Scientist: The target is TsaE, a tRNA threonylcarbamoyladenosine biosynthesis protein from Lewinellaceae: MEETRIANQLWVRHEDRIFVVQRLLFVSYPFILPEHSFTLTELPTVVEQLRHDFPTTRIFTLTGDLGAGKTTLVSEFCRQIGIEDEPSSPTFSIVNEYAGMELVVYHVDCYRLENIEEALNIGFEDYLERGDYCFIEWPAVIEPLLPSGVVHIHLSHPAKETGEDRRILRVTTPAT

The starting design is a 72-residue minibinder: MKKKKSKKSEEREERAKRRELQEKQLRFAISEIIFILIDLAENPDPEDAEEAIKRIEKYLKLIKKVLKKMNQ

Modelled complex:
Amino acid sequence: MEETRIANQLWVRHEDRIFVVQRLLFVSYPFILPEHSFTLTELPTVVEQLRHDFPTTRIFTLTGDLGAGKTTLVSEFCRQIGIEDEPSSPTFSIVNEYAGMELVVYHVDCYRLENIEEALNIGFEDYLERGDYCFIEWPAVIEPLLPSGVVHIHLSHPAKETGEDRRILRVTTPAT
Amino acid sequence: MKKKKSKKSEEREERAKRRELQEKQLRFAISEIIFILIDLAENPDPEDAEEAIKRIEKYLKLIKKVLKKMNQ
């Protein structure tokens, strides 16, 4: 008897996973867009589609494992809107500012913030109001400060048997 | 012309807004845990699992703090 086949039969199939995700998340995110599977070489097309689908959105959140491509996605987005600065991870700086000729982007990592008061102390509300765009990693602590119209981006690595550099992007929007 | 709100009415509105934001925060954190668990189920790499467990623990700590404040 192959233990590997038994283990695979216990995993949730892709169709069952979509159904479970839709059931558990529909309360919070009535709009879950189709997944995008992509390599980092294909990222420019994915970002172009994001900008087309959400042309008035200024605030995006980013979740996903280390190395899933969060900073790379921000970098490509910034390139497409004309930002000349090269984005880097804001994990230690908490906030990075990227400037173009007529645009400013704030790139924030809330991982080290313990509560909303710490976010307010670094002027987080000002970044939400002044930025032409704001990208927020680890948004859970500051979620109460987010206005309506925020787009949530979830990045992950797929199963390794399909290729090591592929990523999956999922997009959700809140009902309000 | 009626311009004033009572302090009691303003306090009710503030509590309702605070509860709404707390519920949004809980739902966001729970949703993130669900995505992490789905990714682990699809790709159970031990190195990824250790990072994912740290993320889940951080979200659980946040959930506990929010629930405690909702009971106050």

Where do they meet?

Colleague: The binder's two helices lie across target strands bearing Thr63, His152, His154 and Arg170, the loop around Asp65, and the stretch from Trp138 to Pro144. The site mixes nonpolar surfaces with charged groups and exposed backbone. None of these binders has been made or tested, so structures and outcomes alike are computed rather than measured.

Scientist: Lys24, on the binder's first helix, rests against target Glu143. Would K24R make the binder better?

Colleague: Probably, yes, and the predicted gain is large. Arg24 keeps that contact, forms a salt bridge with Glu143, and hydrogen-bonds to the target backbone at Glu143, Pro144 and Leu146. Its broad guanidinium group can donate hydrogen bonds to several spaced acceptors at once, which likely explains its advantage over lysine. This variant becomes the running best.

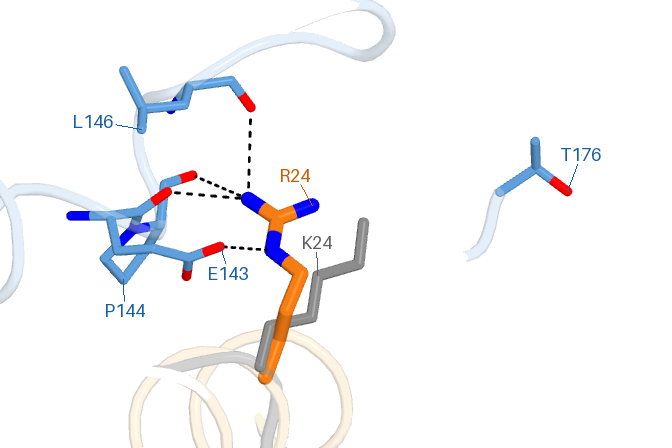
K24R beside target Glu143, Pro144 and Leu146, with the old side chain gray, the new one orange and target residues blue. In every panel, a dashed line is a polar contact in that particular model; some don't hold up in repeat predictions, and the text doesn't count them.

Scientist: Binder Ile36, on the same helix, has no lasting contact with the target. Is predicted binding lower or higher after I36T?

Colleague: Neither; essentially the same. Thr36 finds no steady partner either, while binder Asp39 trades its hydrogen bond with target Ser156 for one with His154. The smaller, more polar side chain presumably has little interface to disturb. The change is not kept.

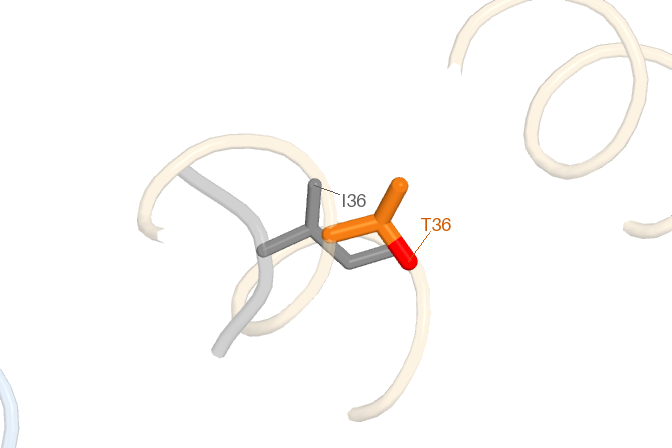
I36T, with no target residue near enough to be drawn.

Scientist: Suppose R24Y were present, replacing the arginine that engages target Glu143 and the nearby backbone. Would this become a poorer binder?

Colleague: Yes, a far poorer one, by prediction. The variant cannot be placed reliably on the target, so the tyrosine's contacts are unknown. Its ring and single hydroxyl probably cannot replace arginine's charge and multiple donors. Arg24 stays.

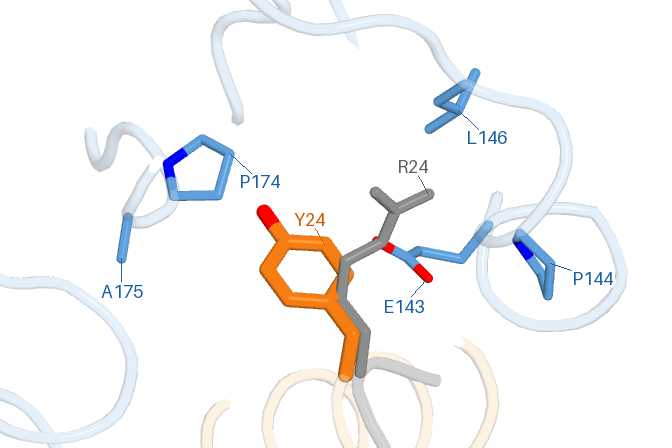
R24Y laid onto the earlier design's pose, near target Glu143, Pro144 and Leu146.

Scientist: On the first helix, binder Gln25 hydrogen-bonds to the backbone of target Ala140 and Val141 and touches Pro144. Binder Asp39 hydrogen-bonds to target Ser156 and pairs with Arg170. Is Q25Y with D39E likely to strengthen binding?

Colleague: No, it is predicted to weaken it greatly, and no dependable bound arrangement emerges. Tyrosine lacks the amide that suits exposed backbone, and glutamate's extra length could misplace the charge. Either change or both could be responsible, and neither is kept.

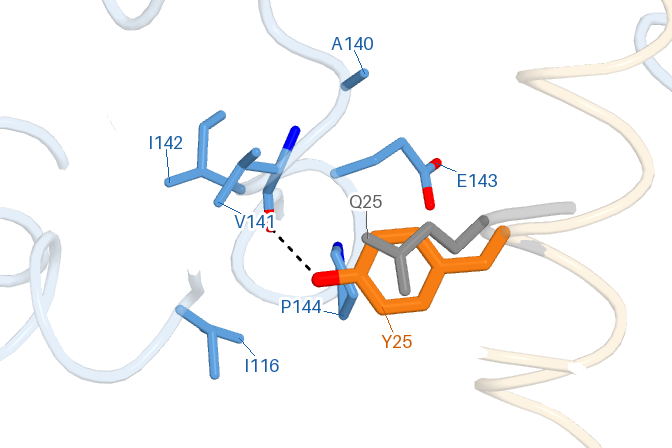
Q25Y near target Ala140, Val141, Glu143 and Pro144.

Scientist: Binder Lys2, in the opening loop, and Glu13, on the first helix, have no steady target partners, while Glu42 just grazes target Arg170. Does the variant with K2R, E13A and E42R hold on more tightly?

Colleague: Seemingly yes; its modelled grip improves. Arg42 forms a salt bridge with target Glu35, though it also sits near the positive Arg170. Binder Arg2 and Ala13 remain unengaged, and some packing elsewhere is lost. The new charge pair is a plausible cause, but alanine could also favor the helix, and no change is isolated. All three enter the running best.

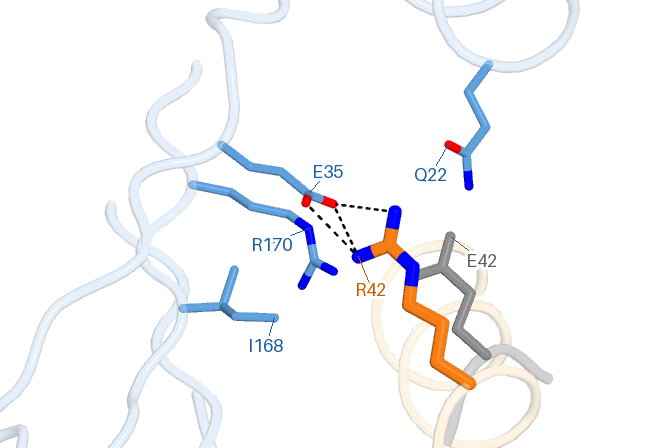
E42R near target Glu35, Ile168 and Arg170.

Scientist: Binder Phe28, on the first helix, nestles among target Pro139, Ala140, Glu143 and His152. Is the F28L variant a weaker or stronger partner?

Colleague: Much weaker, it appears from the prediction, with no trustworthy placement on the target. Leucine is hydrophobic too, but smaller and branched, so this patch may need the shape of a flat ring. Phe28 stays.

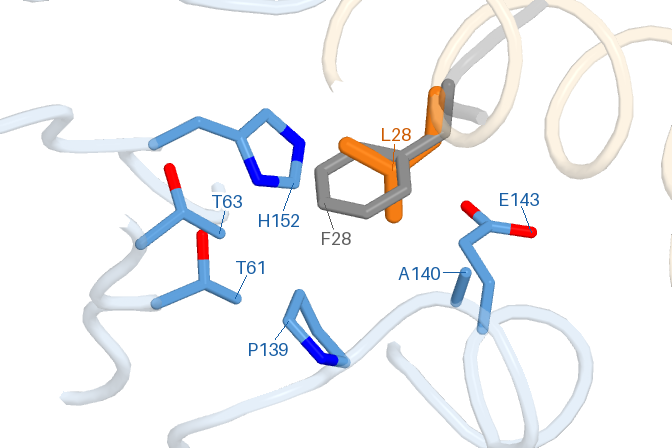
F28L among target Pro139, Ala140, Glu143 and His152.

Scientist: On the binder's first helix, Arg27 brushes target Tyr29 and Ala29 has no steady contact. On the second, Asp48 grazes target Lys160. Would R27E, A29L and D48L together make the binder better?

Colleague: Probably not; predicted binding looks unchanged. Glu27 has no steady partner, Leu29 skims target Ala140, and Leu48 lies against target Asp65. The binder shifts, gaining contacts with target Pro174 and Thr176 but losing others, including Gln25's hydrogen bond to target Val141. Gains and losses may cancel, and the running best stands.

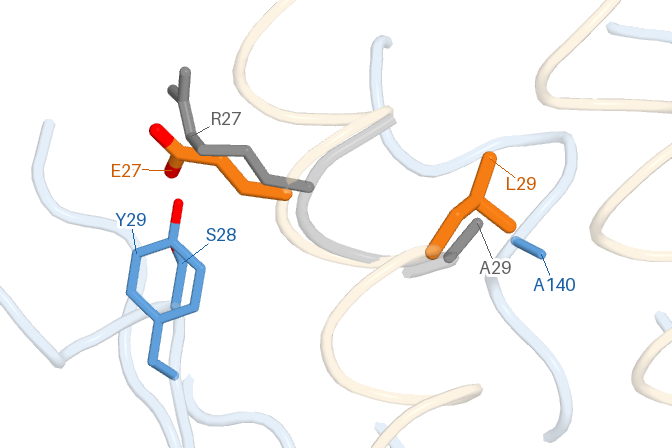
R27E and A29L near target Ser28, Tyr29 and Ala140.

Scientist: Take binder Phe28 again, against target Pro139, Ala140, Glu143 and His152. Is predicted binding lower or higher after F28W?

Colleague: Far lower, and the complex is too uncertain to show new contacts. Tryptophan is aromatic but bulkier. Since leucine also fares badly, the likely requirement is phenylalanine's particular size and shape. The change is dropped.

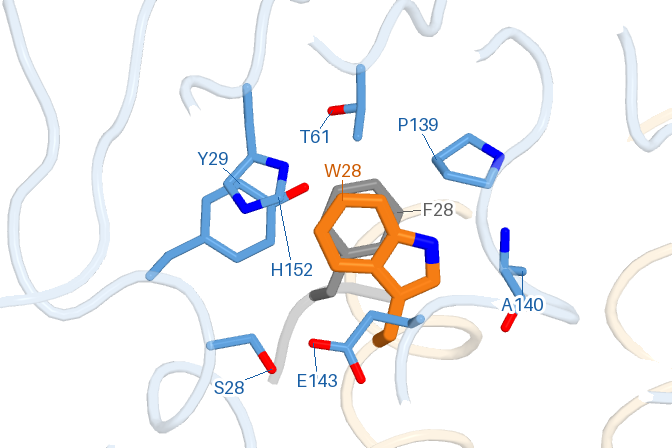
F28W near target Tyr29, Pro139, Ala140 and His152.

Scientist: Binder Lys4, in the opening loop, makes no sustained target contact. Suppose K4L were present. Would this become a poorer binder?

Colleague: No, it is predicted to be about as good as before. Leu4 does not engage the target either, which probably explains why losing the charge matters little. Lys4 stays.

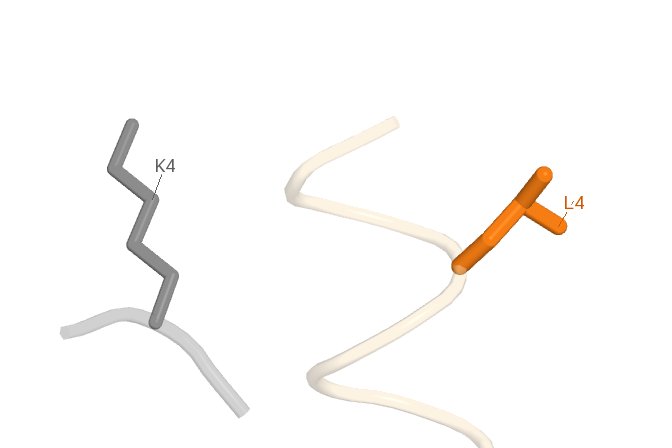
K4L with the old binder laid onto the new pose and no target residue close enough to draw.

Scientist: Is F28W combined with D48L likely to strengthen binding? It replaces both the ring beside target Pro139 and His152 and the aspartate grazing target Lys160.

Colleague: No, it is expected to weaken it sharply. Trp28 retains phenylalanine's partners and adds target Tyr29, while Leu48 only brushes target Asp65, Leu66 and His157. However, hydrogen bonds disappear between binder Gln25's backbone and target Glu143, and between binder Glu32 and target His154. F28W is damaging alone, so the larger ring is the likelier cause, perhaps by displacing its neighbors. Neither change is kept.

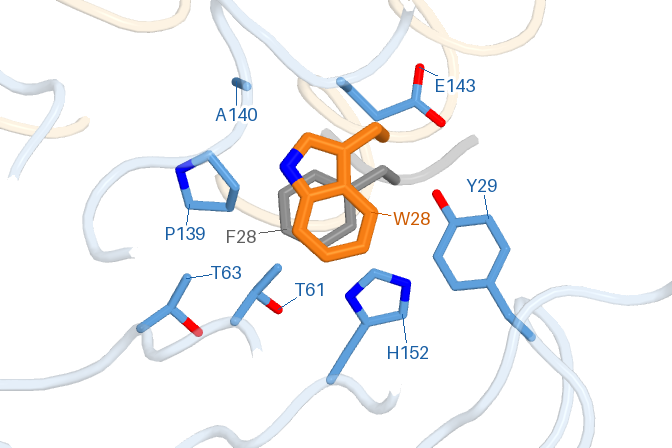
F28W beside target Tyr29, Pro139, Glu143 and His152.

Scientist: In the present running best, binder Ile36 still lacks a steady partner. Does the I36T variant hold on more tightly in this setting?

Colleague: Seemingly not; its computed grip stays similar. Thr36 just reaches target His154, and binder Ile34 picks up target Phe31. Position 36 again seems peripheral, and isoleucine remains.

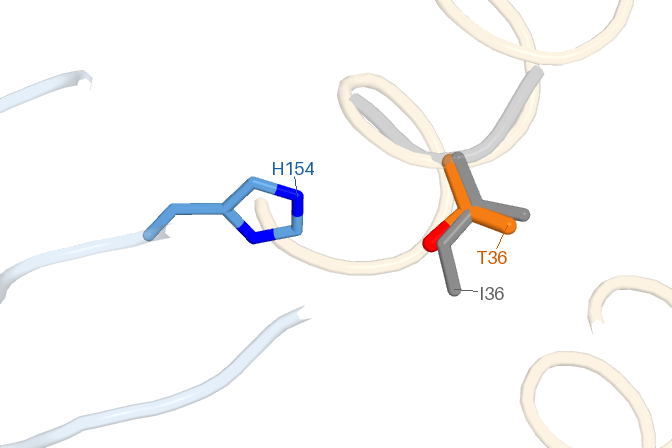
I36T next to target His154.

Scientist: Binder Tyr59, on the second helix, leans on target Trp138 and Ala140. Is the Y59W variant a weaker or stronger partner?

Colleague: Far weaker, as modelled. Trp59 keeps the Ala140 contact but loses Trp138. The binder shifts, and although its Asn43 reaches target Lys160, its Gln25 loses hydrogen bonds to target Ala140, Val141 and Glu143. Extra bulk on one helix may thus pull the other out of position. Tyr59 stays.

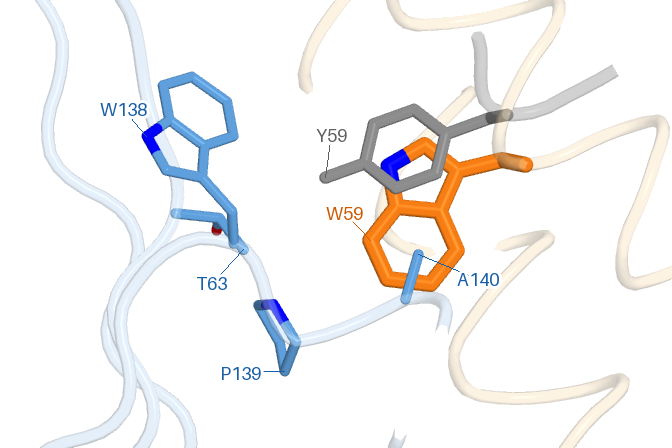
Y59W near target Trp138, Pro139 and Ala140.

Scientist: Binder Arg24 bonds to target Glu143 and Leu146. On the second helix, Asp48 grazes target Lys160 and Leu62 rests on target Ala140 and Val141. Would R24T, D48G and L62Q make the binder better?

Colleague: Probably not; the prediction looks far worse and gives no reliable binding geometry. Threonine lacks arginine's reach and charge, glycine can loosen a helix, and glutamine puts a polar group against a nonpolar patch. Their effects cannot be separated here, and all are dropped.

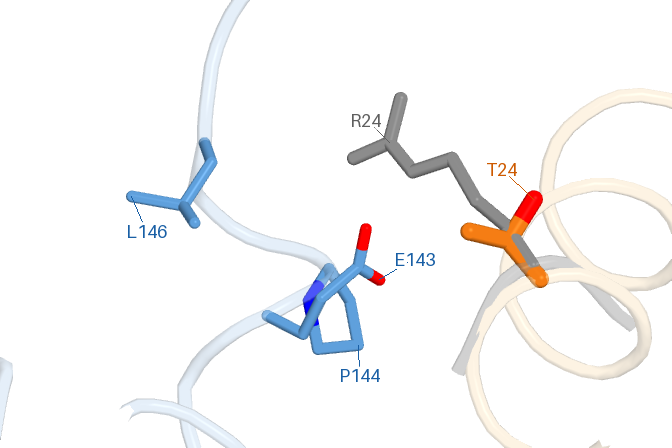
R24T laid onto the earlier design's pose, beside target Glu143, Pro144 and Leu146.

Scientist: Binder Ser31, on the first helix, lightly touches target Tyr29, as binder Asp48 does target Lys160. Is predicted binding lower or higher after S31T with D48L?

Colleague: Higher. Yet neither new residue contacts the target steadily, and the only gain is binder Arg24 settling against target Pro174. The contacts do not really explain the result. Leucine favors helices more than aspartate does, which might help, but neither change can be credited alone. Both join the running best.

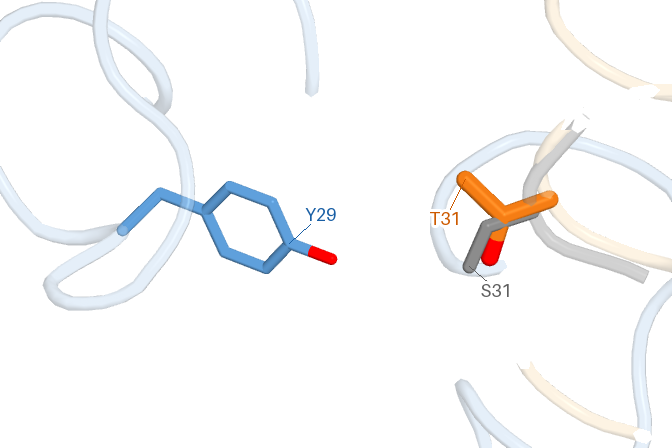
S31T near target Tyr29.

Scientist: On the first helix, binder Phe35 lies across target His154, Arg170 and Thr172. Binder Ile36 has no steady partner, and Arg42 pairs with target Glu35. Suppose F35E, I36Q and R42K were present. Would this become a poorer binder?

Colleague: Yes, a much poorer one in the prediction. The binder's new Glu35 touches target His154 and forms a salt bridge with Arg170, but loses the packing against Arg170 and Thr172. Gln36 grazes target His154, Lys42 preserves the salt bridge to target Glu35, and binder Glu32 loses its hydrogen bond to His154. A charge pair may be poor compensation for a broad ring, though the other changes could contribute. None is kept.

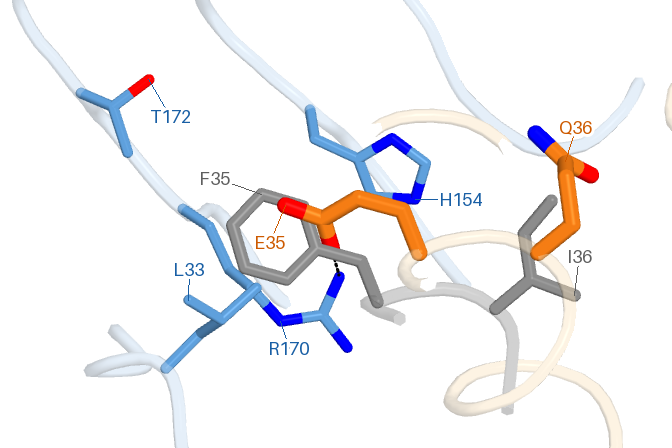
F35E and I36Q near target His154, Arg170 and Thr172.

Scientist: Binder Arg27, on the first helix, now has no persistent target contact. Is R27N likely to strengthen binding?

Colleague: No, it is predicted to be neutral. Asn27 rests against target Leu25, but this contact at the rim apparently adds little. Arg27 stays.

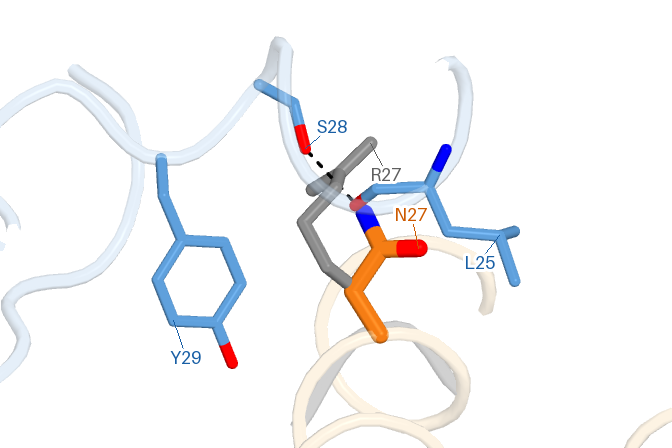
R27N near target Leu25, Ser28 and Tyr29.

Scientist: Which design is best overall?

Colleague: The one carrying K2R, E13A, K24R, S31T, E42R and D48L. It is predicted to bind far better than the start, with a confidently modelled interface. Its sequence is: MRKKKSKKSEERAERAKRRELQERQLRFAITEIIFILIDLARNPDPELAEEAIKRIEKYLKLIKKVLKKMNQ

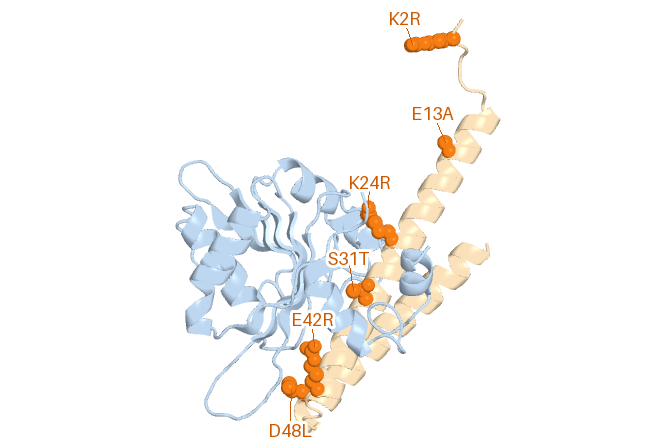
The final complex, with the target pale blue, the binder pale orange and side chains that differ from the start as orange spheres.

Scientist: What does this target want from a binder?

Colleague: The predictions favor a close fit around target Trp138 to Leu146. That means arginine at binder position 24, for target Glu143 and the adjacent backbone, phenylalanine at 28 rather than leucine or tryptophan, and tyrosine at 59 rather than tryptophan.

With less certainty, because the evidence comes from combined changes, they favor glutamine at binder position 25 for backbone hydrogen bonds, phenylalanine at 35 over the strands, aspartate at 39 for target Ser156 and Arg170, a positive charge at 42 for target Glu35, and nonpolar leucine at 62. Binder Thr31 and Leu48 are favored together, for unclear reasons. Binder Glu32 and Arg55 also make polar contacts, but no variant probes them.

The changes tried at binder positions 4, 27 and 36 matter little on their own. What the predictions advise against is removing the arginine's hydrogen bonds at 24, resizing the rings at 28 and 59, or accepting a new contact at the cost of established packing and hydrogen bonds.